User: An arginine on a loop of the target meets the backbone of this nanobody. What surrounds it? The target is a T3SS effector NleG family protein from Escherichia.

Target: ENMELLSNYQLEELLDKIEVCAFNVEHAQLQVPESLRTCPVTLCEPEDGVFMRNSMNSNVCMLYDKMALIYLVKARAAHPLSRESIAVSMIVGRDNCAFDSDRGNFVLKN

Starting nanobody: QVQLVESGGGMVQPGGSLRLSCAASGFTFSNYGMSWVRRAPGKGPEWVSDIFPPPEYTYYADSVKGRFTISRDNAKNTLYLQMNSLKPEDTALYYCVKLDFKNDELSVSWGQGTQVTVSS

The predicted pose of the binder on its target:
């Protein structure tokens, strides 16, 4: 009962975070290898994308298709890579990730 | 070394059913997430469905939800896609895909695809 109410509240918070963090991938002009512009769920370059951390303990992000991520969240699916529950803190704004050429990945700024 | 071989495609009338299979070898099948992705003529790839290892869950694109069922048989190293109530817009080349996440790097392996054609 309480878990169902908290799940629904967390779902709304996740969906809101995805909407706020989403960006047009073409307009962002991400100058990175093609594999980094490919969503690990759809295996395609997204039109609208969202960065998500690879796990709660990772500073590395991948680019996800916005609609695929919304679908995962609505289905209450586990994180496709880490198998954790998807948490709001995993969804990251465009300006909070940058390509790190030494690592060959998108990483959190700070 | 990784091999994915799709089968079960063919021609079918609208409303019909087909079952696609993907025989996997060269890796410990039960440890990896698997996907079906389709590509219609003149269109880009479209994700269809994923299935992940335990805790096992499946999920589907809205366009196929309720009509398609993804499953796997770990004893036979085989991925399946049961397609019911087929529509002309389901016509596409269907690919079996292995998802391999290691060291913060996603590596994907694709089969060669099996053609599904739905026409009256």
């Amino acid at each position: 009962e309480n878990m169902e109410l908290l799940s629904n509240y967390q779902l709304e918070e996740l969906l809101d975070k995805i909407e706020v963090c989403a960006f047009n991938v073409e307009h962002a002009q991400l100058q990175v290898p093609e594999s980094l512009r490919t969503c690990p769920v759809t295996l395609c370059e997204p039109e609208d994308g969202v960065f998500m951390r690879n796990s709660m303990n990772s500073n590395v992000c991948m680019l996800y298709d916005k609609m695929a991520l919304i679908y995962l969240v609505k289905a209450r699916a586990a994180h496709p890579l880490s198998r954790e529950s998807i948490a709001v803190s995993m969804i990251v704004g465009r300006d909070n990730c940058a390509f790190d050429s030494d690592r060959g990945n998108f990483v959190l700024k700070n | 070394q990784v091999q994915l071989v799709e089968s079960g495609g063919g021609m079918v009338q609208p409303g019909g059913s087909l079952r696609l299979s993907c025989a996997a070898s060269g890796f410990t099948f039960s440890n990896y997430g698997m996907s079906w992705v389709r590509r219609a003529p003149g269109k880009g790839p479209e994700w269809v469905s994923d299935i992940f290892p335990p805790p096992e869950y499946t999920y589907y694109a809205d366009s196929v939800k309720g009509r398609f069922t993804i499953s796997r048989d770990n004893a036979k190293n085989t991925l399946y896609l049961q397609m019911n109530s087929l529509k002309p817009e389901d016509t596409a080349l269907y690919y079996c895909v292995k998802l391999d996440f290691k060291n913060d790097e996603l590596s994907v392996s694709w089969g060669q695809g099996t053609q599904v054609t739905v026409s009256s």

Expert: That is target R83, which hydrogen bonds to the backbone of binder P53 and P55 in CDR2. Nearby, binder tyrosines lie by a target helix, while CDR3 covers a largely nonpolar patch formed by target P40, L43, M62 and L81. All structures and binding effects here come from evaluating computer-built interfaces, not from measurement. Numbering is sequential along each chain, with no antibody scheme.

User: What does V108->E do in the binder's CDR3?

Expert: V108->E is strongly disfavored by the calculation relative to the starting design, the current lead. Valine only grazes target L43, and with glutamate the complex cannot be modelled reliably. A charge beside that leucine is probably costly.

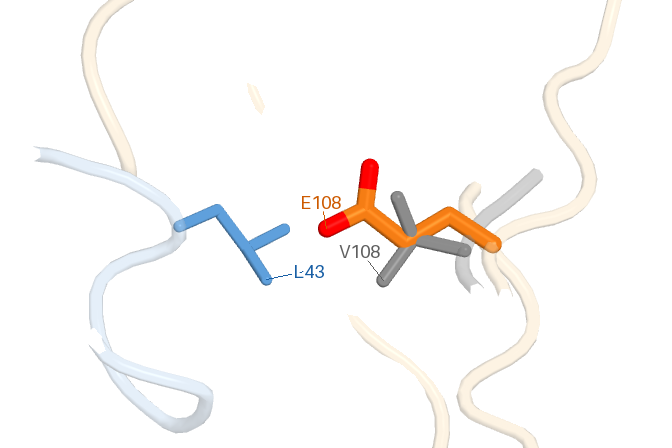
V108->E beside target L43, with the old side chain gray, the new one orange and target residues blue. These views use one predicted model apiece and draw its polar contacts as dashes; a bond that most other predictions lack is treated as absent in the text.

User: And D50->F, in CDR2?

Expert: D50->F brings a large predicted loss. Aspartate makes marginal contact with target V41, and the phenylalanine design has no dependable pose. Although valine is a nonpolar neighbor, there may be too little room for a ring.

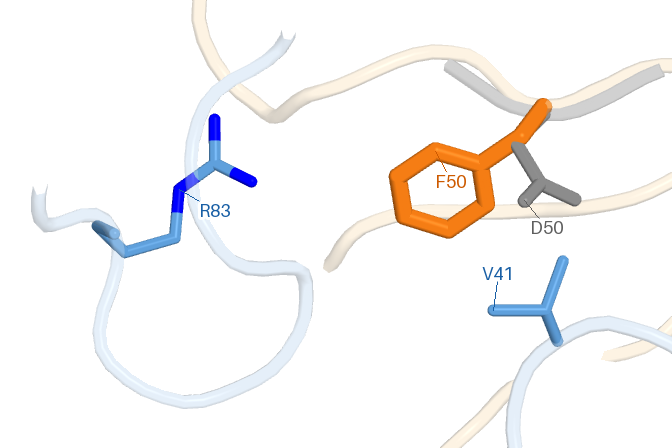
D50->F near target V41 and R83, with the variant laid onto the earlier design's pose.

User: What about F52->V?

Expert: F52->V underperforms badly in silico. This CDR2 phenylalanine rests against target P80 and R83, whereas valine yields no convincing arrangement. Flat rings suit proline and arginine surfaces, which a short branched side chain may fail to reach.

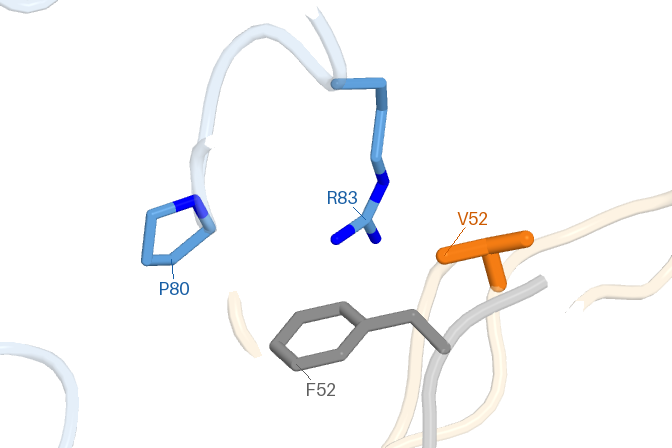
F52->V with target P80 and R83.

User: How does Y57->L fare?

Expert: Y57->L is expected to reduce affinity. The CDR2 tyrosine lies against target A77, and with leucine the binder's placement becomes uncertain. Hydrophobicity alone seems insufficient here, though there are no trustworthy new contacts to say why.

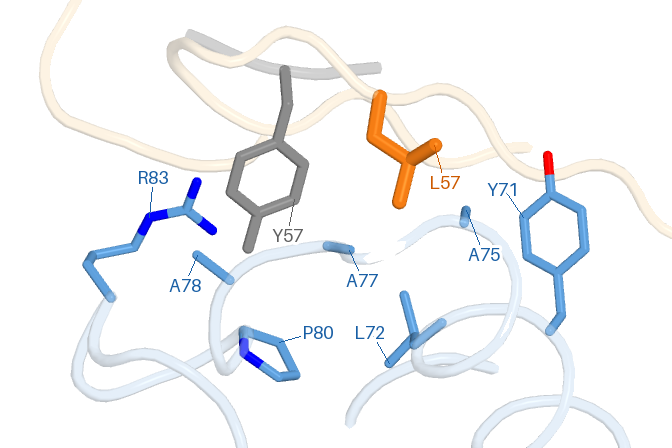
Y57->L among target Y71, L72, A75, A77 and their neighbors.

User: Back in CDR3, what happens with D104->M?

Expert: The calculation heavily disfavors D104->M. Aspartate hydrogen bonds to target N54 and touches V60, while the methionine design finds no reliable binding position. Extra nonpolar surface apparently cannot replace the polar bond.

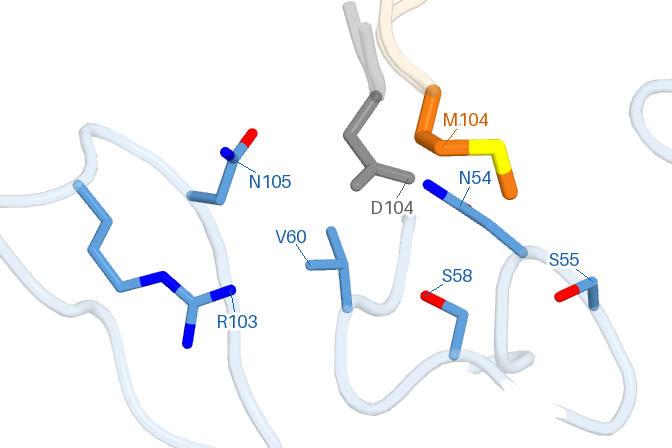
D104->M with nearby target residues including N54, S58 and V60.

User: And L106->F?

Expert: L106->F gives a large predicted gain, and this design becomes the current lead. In CDR3, leucine contacts target P40 and M62. Phenylalanine keeps both and also reaches L43 and L81, probably filling the nonpolar patch more completely. Contacts appear elsewhere too: binder P53, P55 and F101 now press against target R83, A78 and S82, respectively.

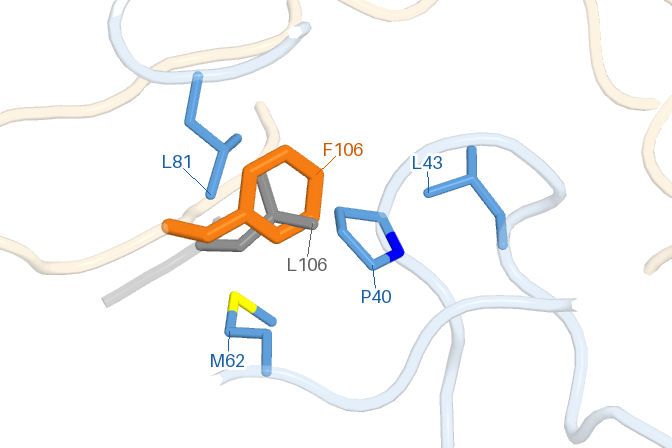
L106->F with target P40, L43, M62 and L81.

User: With F106 carried forward, what does D104->G do?

Expert: D104->G is expected to reduce affinity sharply. In the current lead, aspartate bonds to target N54 through backbone and side chain, bonds to S58, and touches V60. Glycine leaves the pose unresolved. Like methionine, it lacks the carboxylate, suggesting that this group helps anchor CDR3.

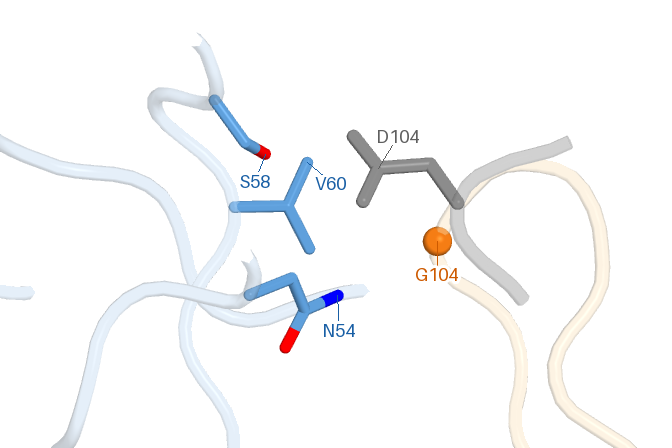
D104->G beside target N54, S58 and V60.

User: What about S35->G, in the binder's CDR1?

Expert: S35->G underperforms the current lead in silico. Serine brushes target L43, and glycine keeps no consistent contact. So faint a contact explains little, though serine might also support the nanobody's own structure.

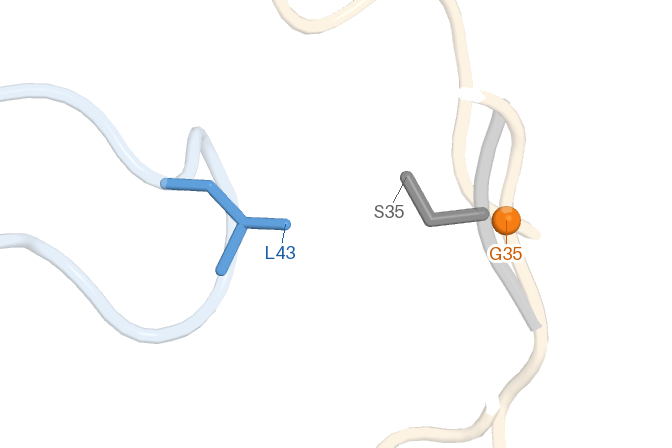
Binder S35->G near target L43.

User: How does F101->S compare?

Expert: The predicted loss for F101->S is large. This CDR3 ring spans target N54, L81 and S82. Serine retains only L81, adding a hydrogen bond to its backbone, which seems poor compensation for the ring's broad coverage.

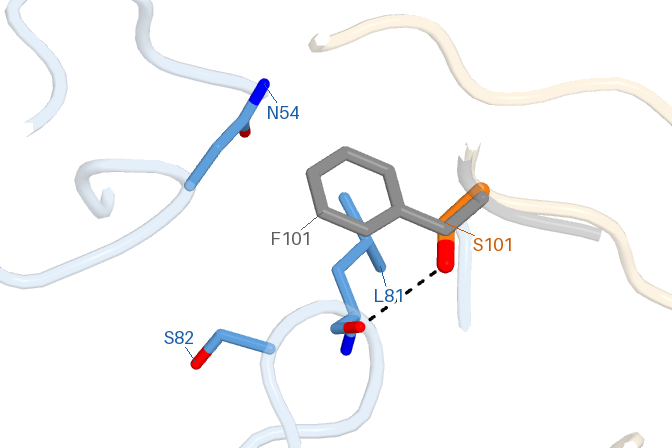
F101->S with target N54, L81 and S82.

User: What comes of F106->K?

Expert: F106->K is strongly disfavored by the calculation. Lysine keeps target P40 and hydrogen bonds to the backbone of target S35 and T38 and the T38 side chain, but gives up L43, M62 and L81. Among other shifts, binder F101 trades target N54 and S82 for P40. The new bonds apparently cannot repay the lost nonpolar packing.

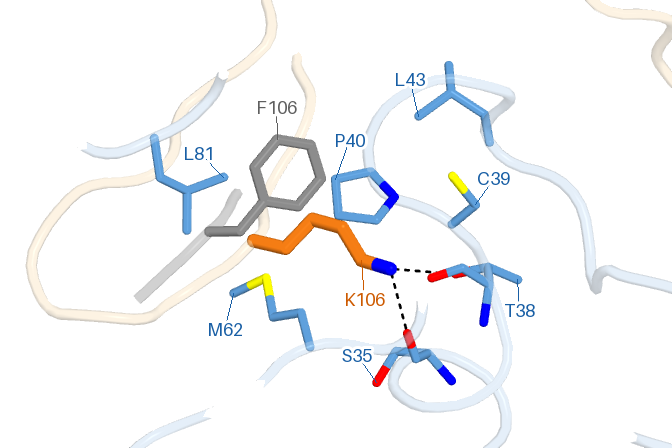
F106->K among target residues including S35, T38, P40, L43, M62 and L81.

User: And F106->M?

Expert: F106->M also underperforms by a wide margin in silico. Of the ring's partners, methionine retains only target P40, and binder D104 loses its backbone bond to target N54. Together with leucine and lysine, this suggests that the patch rewards a broad, rigid shape as well as hydrophobicity.

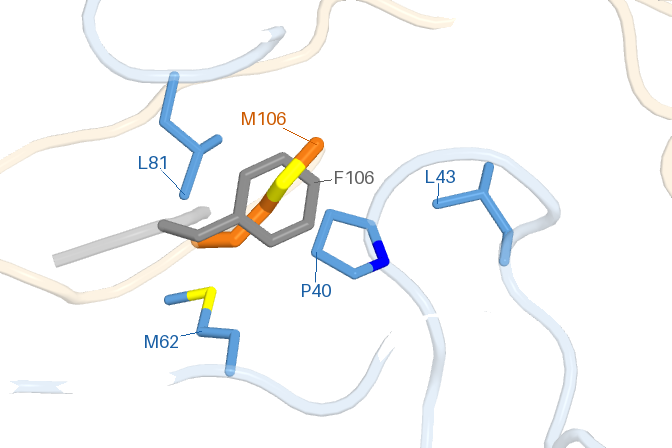
F106->M beside target P40, L43, M62 and L81.

User: What does Y57->Q do?

Expert: Y57->Q leaves predicted affinity about unchanged, so the current lead stays. Tyrosine here lies along target Y71, L72, A75 and A77. Glutamine keeps A77 and bonds to the backbone of A78, while binder Y59 moves from target V41 and A68 to L72 and A77. That bond, which a leucine side chain cannot make, may offset the lost packing, although the leucine design has a different background.

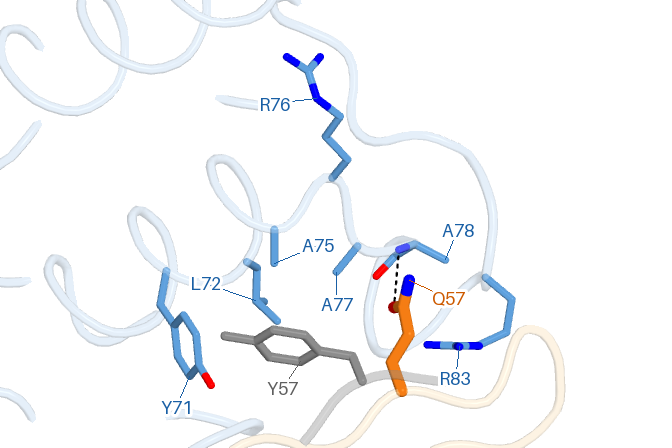
Y57->Q with target Y71, L72, A75, A77, A78 and their neighbors.

User: How about F101->T?

Expert: F101->T is expected to reduce affinity greatly. Threonine touches target L81 but loses N54 and S82, and binder F106 loses L81 as well. As with serine, a small side chain seems unable to cover this surface, and the two rings may support each other.

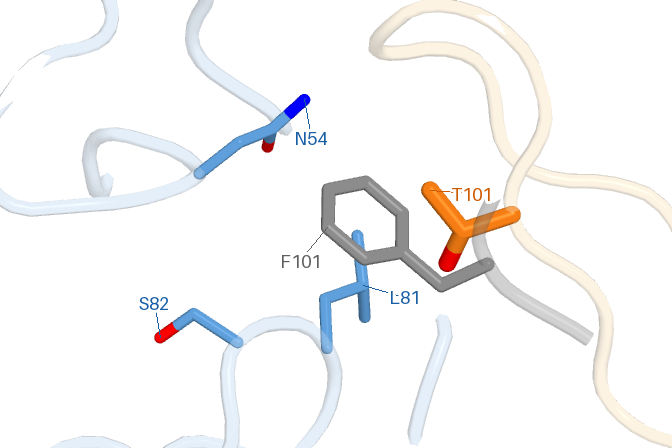
F101->T near target N54, L81 and S82.

User: And binder S35->N?

Expert: S35->N is a predicted loss. Asparagine sits more fully against target L43 than serine does, while binder D50 gains target V41 and binder V97 gains L43. These added contacts do not explain the result, but serine ranks above both its smaller and larger replacements.

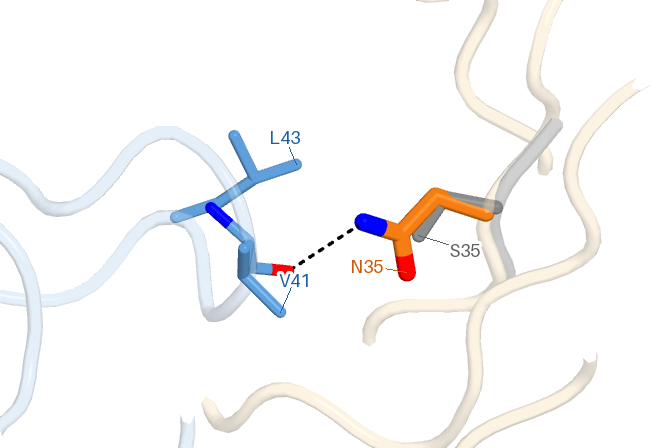
Binder S35->N with target V41 and L43.

User: What is the effect of F52->W?

Expert: F52->W is roughly neutral in silico and is not carried forward. In the current lead, phenylalanine rests on target P80, and tryptophan keeps that contact while adding V41. Given the valine result, an aromatic face seems to matter, with no evident reward for enlarging it.

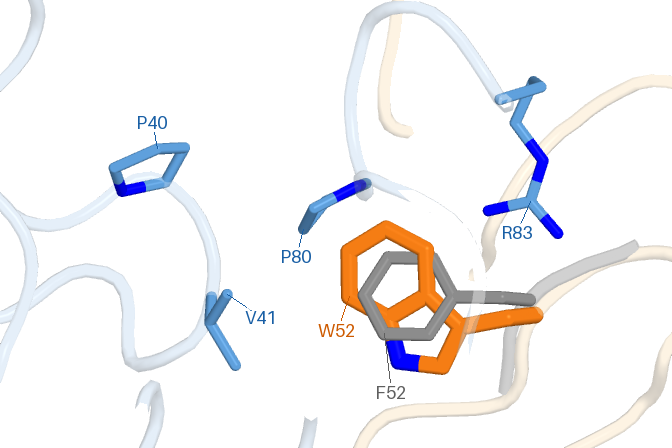
F52->W among target P40, V41, P80 and R83.

User: And P54->D, also in CDR2?

Expert: The calculation strongly disfavors P54->D. Proline only skims target R83, and aspartate has no lasting target contact. The pose shifts, and despite some new contacts, binder P53 loses its backbone bond to R83, while binder P55 and Y57 lose target A78 and L72, respectively. Proline's rigidity probably holds the loop in shape for its neighbors.

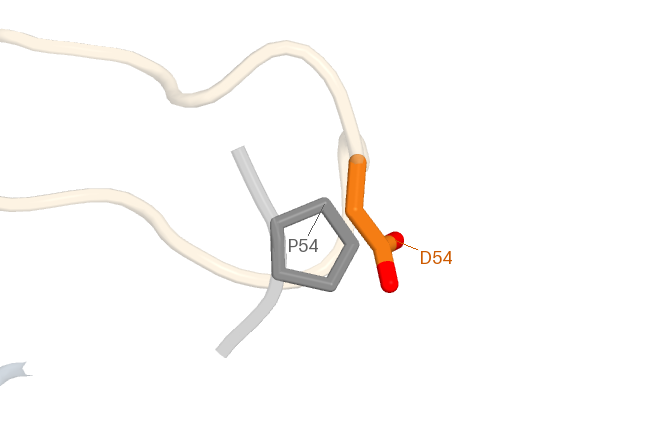
P54->D, with no target residue close enough to be drawn.

User: What about F101->Y?

Expert: F101->Y makes little predicted difference, and the current lead keeps phenylalanine. Tyrosine still covers target N54 and L81, though not S82, and binder Y57 loses target A75. Keeping the ring appears to preserve what serine and threonine cannot.

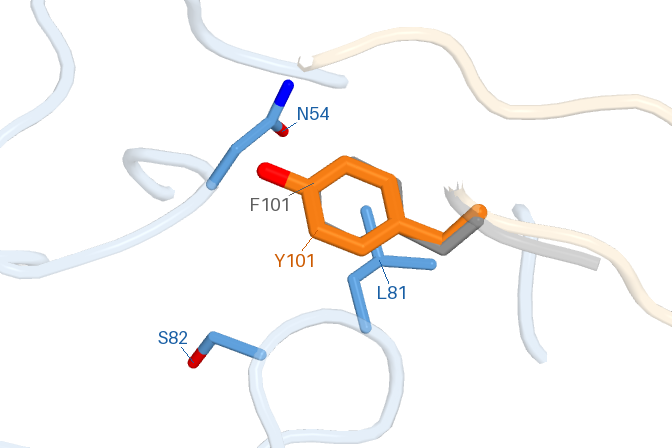
F101->Y beside target N54, L81 and S82.

User: How does Y59->D fare?

Expert: Y59->D is expected to enhance affinity, and this design becomes the current lead. The CDR2 tyrosine contacts target V41, A68 and Y71, whereas aspartate only just reaches Y71. The contacts do not account for the gain. Removing bulk may ease the fit beside the helix, but that is conjecture.

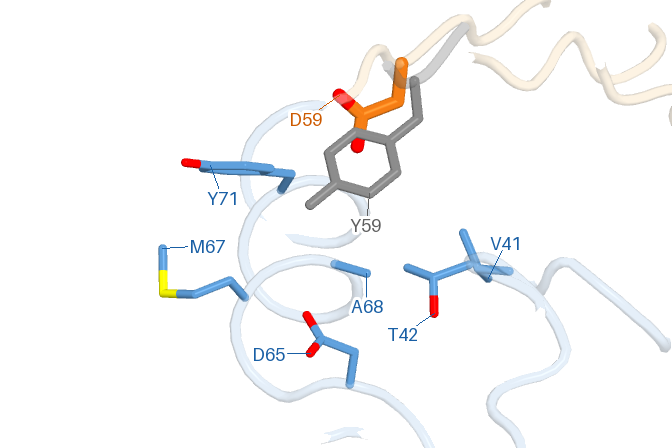
Y59->D with target V41, T42, D65, M67, A68 and Y71.

User: Which design ranks highest overall?

Expert: The design carrying L106->F + Y59->D, which far outperforms the start in silico and has a confidently predicted interface.

Its sequence: QVQLVESGGGMVQPGGSLRLSCAASGFTFSNYGMSWVRRAPGKGPEWVSDIFPPPEYTDYADSVKGRFTISRDNAKNTLYLQMNSLKPEDTALYYCVKLDFKNDEFSVSWGQGTQVTVSS

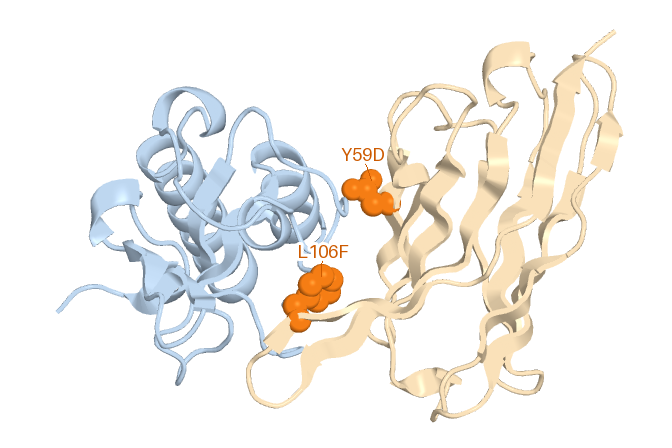
The whole complex, with the target pale blue, the binder pale orange and the side chains of L106->F + Y59->D as orange spheres.

User: What does this target want from a binder?

Expert: In CDR3, the predictions favor aromatic rings beside a polar anchor. Binder F106 covers target P40, L43, M62 and L81, phenylalanine or tyrosine at binder position 101 covers target N54 and L81, and binder D104 hydrogen bonds to target N54 and S58.

In CDR2, they favor phenylalanine or tryptophan at position 52 against target P80, and proline at 54, probably to present the backbone to target R83. Binder position 57 accepts tyrosine or glutamine, aspartate is preferred to tyrosine at 59, and serine does best at 35 in CDR1. Binder W47 meets target V41 and T42, and binder L99 meets target L43, but neither position is varied.

The predictions argue against shrinking the binder's rings at 52 and 101, flexible chains at 106, removing the carboxylate at 104, and placing phenylalanine at 50, aspartate at 54, leucine at 57 or glutamate at 108. On the target's nonpolar patch, they favor broad ring contact even over side chains that add hydrogen bonds.